# Designing a minibinder for a bacterial pseudouridine synthase RsuA/RluA-like domain-containing protein

Target sequence: MRPLDIIYIDNHLLVVRKPAGVLAQGDKTGDPTILEQGRMFLKERFNKPGNVFLGLVHRLDRPVSGVMVLARTSKAAGRLTTQFRTRDVDKHYWALVQGKVQESGLMIDRISRHGPTSHIARNGEGQEAELFYHRLGWKDGTSWVEIDLHTGRHHQIRVQFAHRGHPVLGDFRYGSKRGFPERSLALHAYKITIEHPVHKEPMTFTSDPEHYWPQAFR

Starting binder: GEDALSEIRQRFLATVDDPRFRARLEALYSENYRLLRRLMRRLARAGRDVAEIVVAIFERLLDLARSDPNFGRNDPGYREEIERLAREHLRRRR

Structure prediction before any mutation:
Amino acid sequence: MRPLDIIYIDNHLLVVRKPAGVLAQGDKTGDPTILEQGRMFLKERFNKPGNVFLGLVHRLDRPVSGVMVLARTSKAAGRLTTQFRTRDVDKHYWALVQGKVQESGLMIDRISRHGPTSHIARNGEGQEAELFYHRLGWKDGTSWVEIDLHTGRHHQIRVQFAHRGHPVLGDFRYGSKRGFPERSLALHAYKITIEHPVHKEPMTFTSDPEHYWPQAFR
Amino acid sequence: GEDALSEIRQRFLATVDDPRFRARLEALYSENYRLLRRLMRRLARAGRDVAEIVVAIFERLLDLARSDPNFGRNDPGYREEIERLAREHLRRRR
Repeated sequence: MRPLDIIYIDNHLLVVRKPAGVLAQGDKTGDPTILEQGRMFLKERFNKPGNVFLGLVHRLDRPVSGVMVLARTSKAAGRLTTQFRTRDVDKHYWALVQGKVQESGLMIDRISRHGPTSHIARNGEGQEAELFYHRLGWKDGTSWVEIDLHTGRHHQIRVQFAHRGHPVLGDFRYGSKRGFPERSLALHAYKITIEHPVHKEPMTFTSDPEHYWPQAFR
Repeated sequence: GEDALSEIRQRFLATVDDPRFRARLEALYSENYRLLRRLMRRLARAGRDVAEIVVAIFERLLDLARSDPNFGRNDPGYREEIERLAREHLRRRR
């Protein structure tokens, strides 16, 4: 298990970099999670004798890497959850997708979840999904995109790009023909901006992708 | 249900035929997404007709994007204009 990669910590927040392949919270596999790692870190760092609170206020899919904000108090968790629910959180992703996308685009769909997968719904079913992207570059049948994620539906980026014939590299579930190193997806939560739950000021956190990402992301 | 911003976005996109103009409007909308959502919540708390005011802001953004192809790109001036229009509508009593 890699050591917890901490970006920022104060009395109310723990901001970490989630590596690809690590769960955010527990599932039926019982595999280690960022949430458990965070609680263990806080318990050891601050010599706490009992259970340590750490609240999950948003998630990244297991194969997705990037910035995660965790709440160290229940009050902070409630305030942050409200920000995510009202779509006040600024979330930017980097992705490598198959093919040449347009220079930019607004993607608007409705998404329905069916167990471990999702699809673009028809006939008004599903939940609204919206993102905007711009292309950072294009080379060798691959587009590098930065994504401003307006909504947070299950597998949203993966589904919306795959639906248009541009699956994320390594995303075999949604039709990628190419792998990505470390059995990961080429999808990274690059930047998040929140309002601090106590100090009420904007804070921006970033995380660089793994070393095997193309040099354009350095 | 859908919120007012989704409804206005749909109207916005339905009326634009020129692909380059559409791309600029989409970028402008995205860059202001959170600002527009915050303003709409403030207007609703103030008891204002959110739809009327957001349509006015939207129409102004269309005019600015149409008149200056570089307006809004990495320029905070459009954010100040949106906020100014919102303040003017909040001051107008009914």

All structures and binding effects described here are computed predictions, and none has been measured.

## R to F at position 9

Problem: How does R to F at binder position 9 affect binding?

Solution: Predicted binding improves. In the binder's first helix, R9 forms salt bridges with target E128 and E130 and touches I108. F9 instead rests against target L106, while binder Q10 takes over at I108. Covering this hydrophobic patch may be worth more than the salt bridges. This variant becomes the parent sequence.

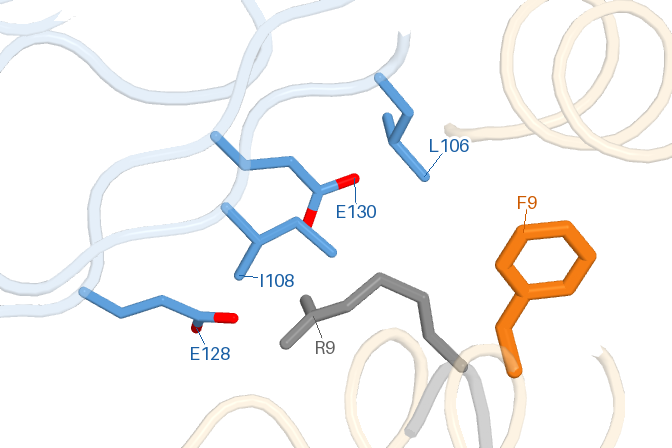
R to F at position 9, with the old side chain gray, the new one orange, and target L106, I108, E128 and E130 blue. These views use one predicted model apiece and draw its polar contacts as dashes; some don't hold up in repeat predictions, and the text doesn't count them.

## S to A at position 6, Q to A at 10, S to A at 30

Problem: What do these substitutions do to target recognition?

Solution: Predicted recognition suffers badly. In the parent, S6 hydrogen-bonds to target E128, Q10 touches I108, and S30, in the second helix, meets F132 and bonds to D148 and H150. Alanine side chains cannot hydrogen-bond, but the variant has no reliable bound model, and no single substitution can be blamed.

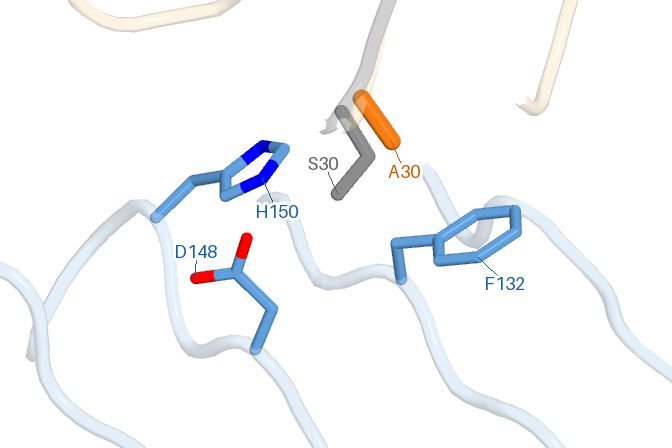
S to A at position 30, beside target F132, D148 and H150.

## R to Y at position 37

Problem: What is the call on R to Y at position 37: keep, cut or indifferent?

Solution: Cut; predicted binding is far worse. Binder R37 hydrogen-bonds to the backbone of target T86 and lies against R87 despite their shared charge. Tyrosine may fit this loop poorly, though its placement is uncertain.

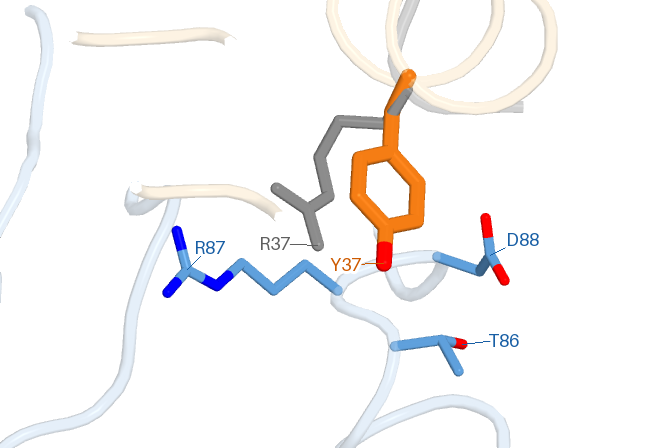
R to Y at position 37, overlaid on the parent's pose near target T86, R87 and D88.

## E to I at position 26, R to Y at 37, M to Y at 40

Problem: Do these substitutions impair binding?

Solution: No; predicted binding is about the same, and the parent sequence stays. Binder I26 still touches target L106, Y37 leans on T86 and R87 without the backbone bond, and position 40 makes no lasting contact. Binder S30 loses its hydrogen bonds, while gains include a salt bridge from binder E7 to target R110. The accompanying substitutions apparently offset Y37, but how is unclear.

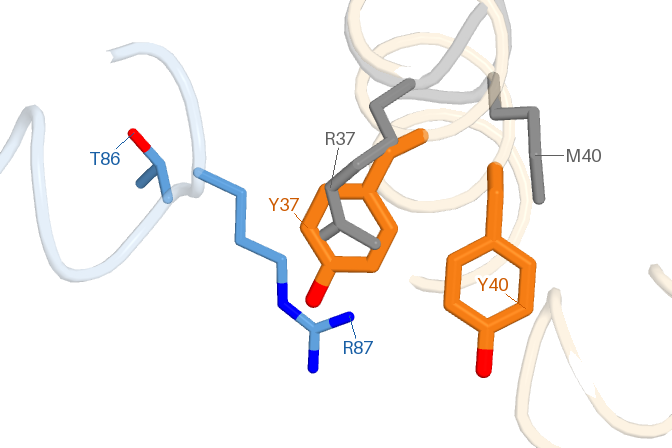
R to Y at position 37 and M to Y at 40, with target T86 and R87.

## S to W at position 30

Problem: How does binding respond to S to W at position 30?

Solution: Predicted binding suffers greatly. Binder S30 sits against target F132, D148 and H150, where tryptophan is probably too bulky. No dependable structure emerges to confirm this.

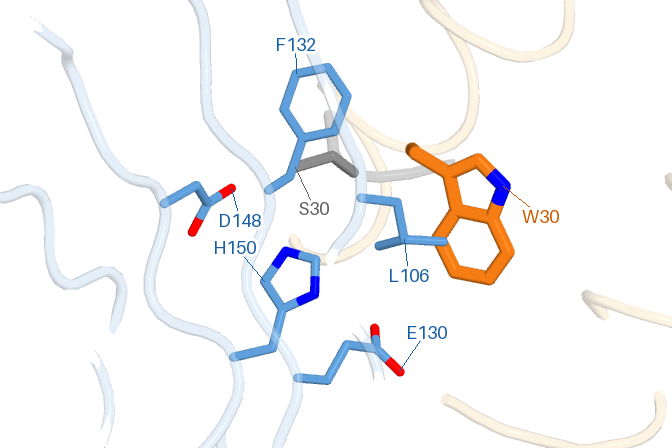
S to W at position 30, among target L106, E130, F132, D148 and H150.

## E to Q at position 2, S to E at 6, F to R at 9

Problem: How well does this variant recognise the target?

Solution: Predicted recognition is far poorer, with no convincing bound arrangement. Binder E2 loses the charge that pairs with target R110, position 6 turns acidic where serine bonded to E128, and the ring against L106 is removed. Any of these could contribute.

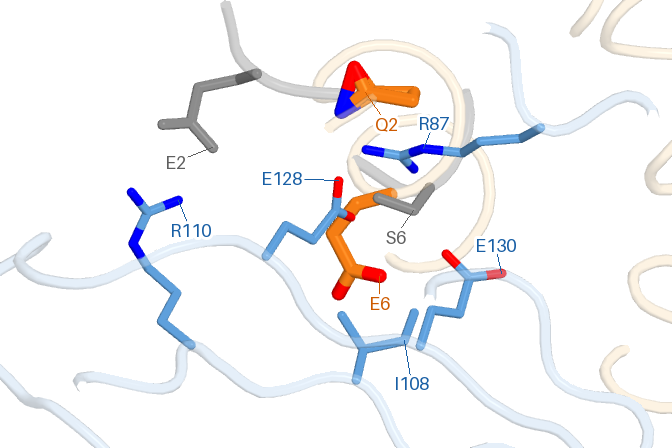
E to Q at position 2 and S to E at 6, overlaid on the parent's pose with target R87, I108, R110, E128 and E130.

## A to S at position 4, E to I at 26, A to T at 27

Problem: Keep, cut or indifferent for this combination?

Solution: Keep; predicted binding improves, making this the parent sequence. S4, in a binder loop, gains a hydrogen bond to target E128. I26 touches F132 as well as L106, a natural match for a hydrophobic side chain, while T27 has no stable partner. Binder S6 now meets target I108 and E130, and Y33 reaches E130, although S30 loses its hydrogen bonds. The gain cannot be assigned to one substitution.

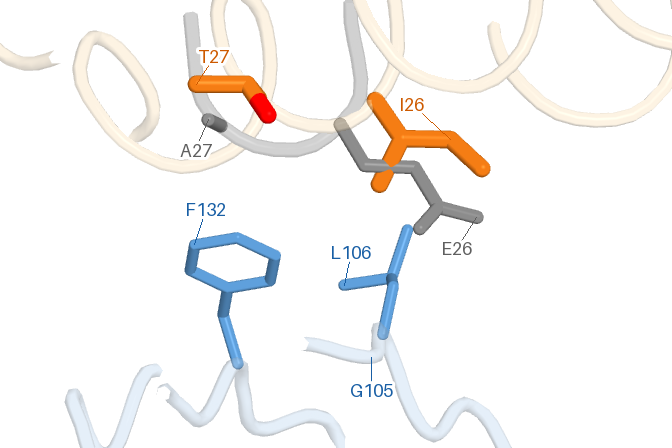
E to I at position 26 and A to T at 27, near target G105, L106 and F132.

## F to V at position 9, R to Q at 34, R to L at 41

Problem: Do these substitutions weaken binding?

Solution: Yes, predicted binding is severely impaired. Binder R34 forms salt bridges with target D90 and D148 and bonds to the V89 and L149 backbone. Neutral Q34 still makes hydrogen bonds but loses the bridges. Binder V9 lets go of target L106, and L41 of T86 and D88. New bridges from binder R37 and R38 to D88 apparently cannot compensate.

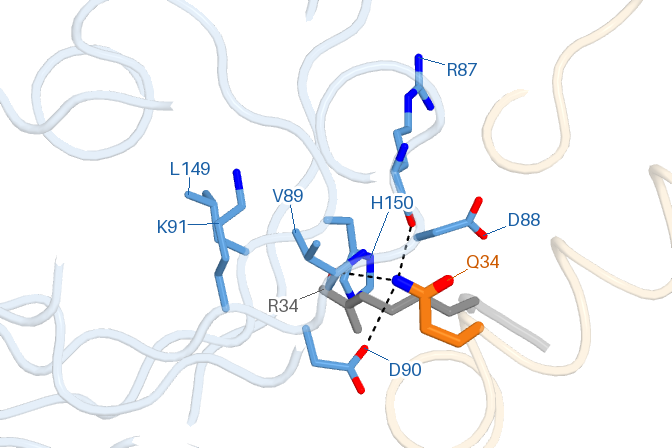
R to Q at position 34, with target residues including V89, D90 and L149.

## Y to R at position 33

Problem: What effect does Y to R at position 33 have on binding?

Solution: Predicted binding suffers heavily. Binder Y33 bonds to target R87 and rests on E130 and H150. R33 stays against H150 and forms salt bridges with D90 and D148, but neighbouring binder R34 loses its D148 bridge and backbone bonds. The arginines seem to compete for one acidic site.

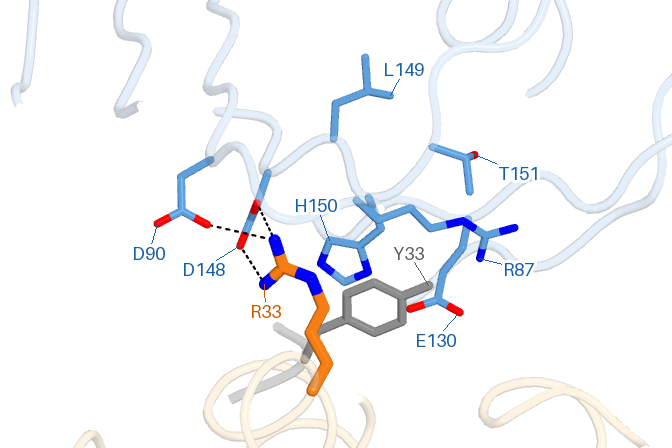
Y to R at position 33, with target residues including D90, E130, D148 and H150.

## S to N at position 6, R to D at 37, R to K at 73

Problem: What happens to recognition with these substitutions?

Solution: Predicted recognition drops sharply. In the parent, S6 sits against target I108 and E130, R37 holds T86, and loop residue R73 bonds to H134. Asparagine may crowd its site, or aspartate may repel target D88, but the variant cannot be placed reliably enough to tell.

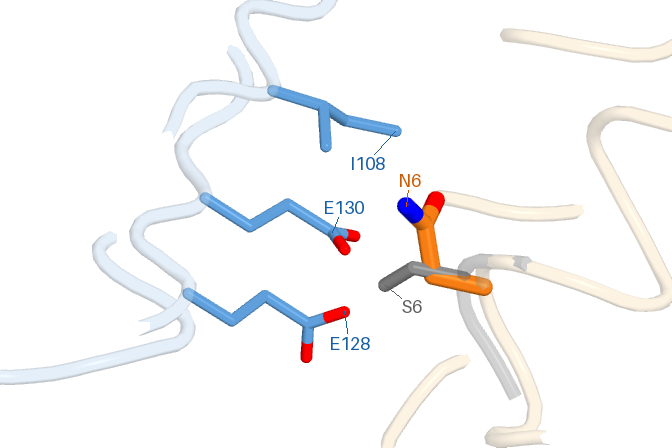
S to N at position 6, overlaid on the parent's pose near target I108, E128 and E130.

## Y to Q at position 29

Problem: Is Y to Q at position 29 one to keep, cut or treat with indifference?

Solution: Cut; predicted binding worsens greatly, leaving no trustworthy complex. Binder Y29 lies across target L106 and E130 and hydrogen-bonds to the latter. Glutamine can also hydrogen-bond, but probably cannot replace the ring's broad surface.

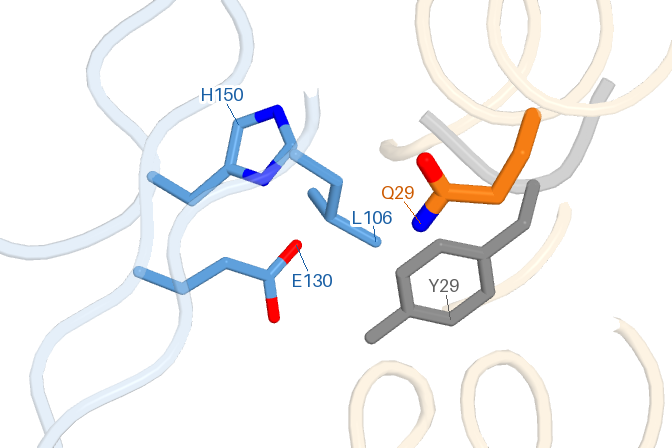
Y to Q at position 29, beside target L106, E130 and H150.

## L to V at position 28

Problem: Does L to V at position 28 impair binding?

Solution: No; predicted binding is essentially intact, plausibly because neither side chain steadily engages the target. Binder R73 loses its hold on target H134, suggesting that contact is dispensable. The parent sequence keeps L28.

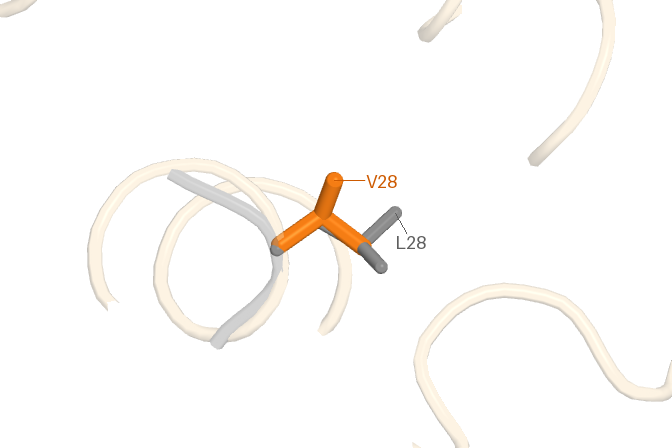
L to V at position 28, with no target residue close enough to draw.

## S to K at position 6

Problem: How does S to K at position 6 change binding?

Solution: Predicted binding suffers severely. Lysine might seem suited to target E128 and E130, but binder S6 nestles against I108 while bonding to E130. A long side chain may not fit, though no reliable model shows this.

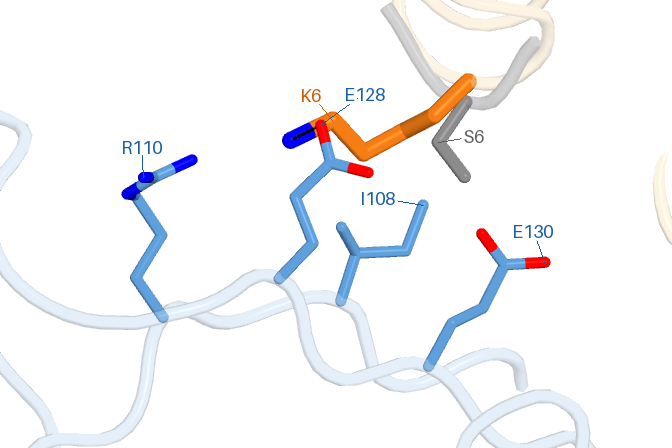
S to K at position 6, near target I108, R110, E128 and E130.

## S to Y at position 6, Y to N at 29, R to K at 38

Problem: How do these substitutions influence recognition?

Solution: Predicted recognition is much worse, and the binder's placement is unresolved. Binder R38 only grazes target D88, so added bulk beside target I108 and loss of the ring over L106 and E130 are likelier causes.

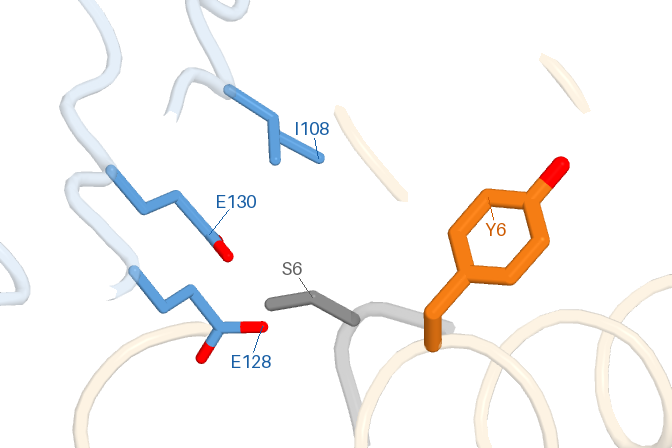
S to Y at position 6, overlaid on the parent's pose near target I108, E128 and E130.

## T to M at position 27, S to D at 30, R to Q at 37

Problem: What is the call here: keep, cut or indifferent?

Solution: Cut; predicted binding worsens. Binder M27 merely brushes target F132. D30 keeps the F132 contact and bonds to H150, but puts negative charge beside target D148. Q37 touches R87 without bonding to T86. Repulsion and the lost backbone bond may both contribute.

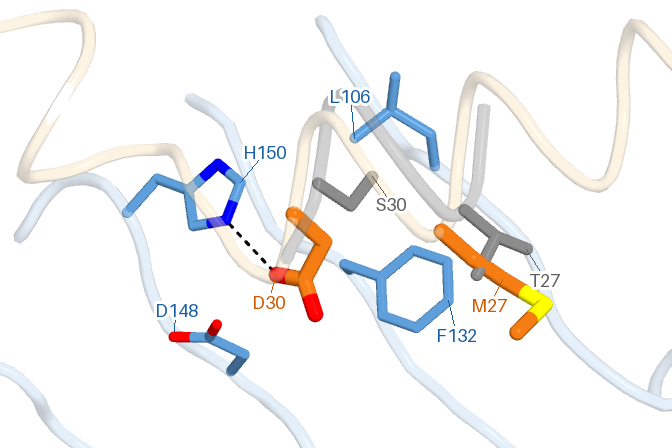
S to D at position 30 and T to M at 27, with target L106, F132, D148 and H150.

## What this target wants from a binder

The best design carries R to F at position 9, A to S at 4, E to I at 26 and A to T at 27. Its interface is confidently modelled, and its predicted binding is far better than the starting binder's.

Final binder: GEDSLSEIFQRFLATVDDPRFRARLITLYSENYRLLRRLMRRLARAGRDVAEIVVAIFERLLDLARSDPNFGRNDPGYREEIERLAREHLRRRR

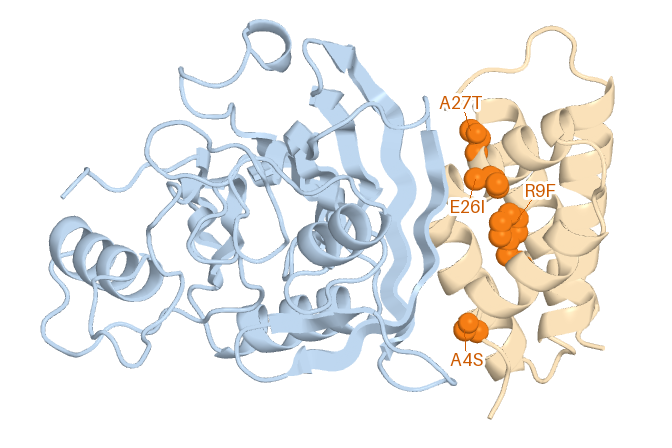
The final complex, with the target pale blue, the binder pale orange and the substituted side chains as orange spheres.

Along the target's strands, the predictions favor hydrophobic cover for L106 and F132, supplied by binder F9 and I26, and tyrosines at 29 and 33 that combine ring contacts with hydrogen bonds. They favor small serines at 6 and 30, where every variant carrying a replacement fares worse. A hydrogen-bond donor at 4 may also help.

Around target T86 to D90 and D148, the predictions favor arginines at binder positions 34, 37 and 41 for backbone bonds and salt bridges, although 34 and 41 are only changed together and Y37 is tolerated in one combination. They argue against bulk at 6 or 30, a second arginine competing with R34 and, more tentatively, an acidic side chain beside target D148.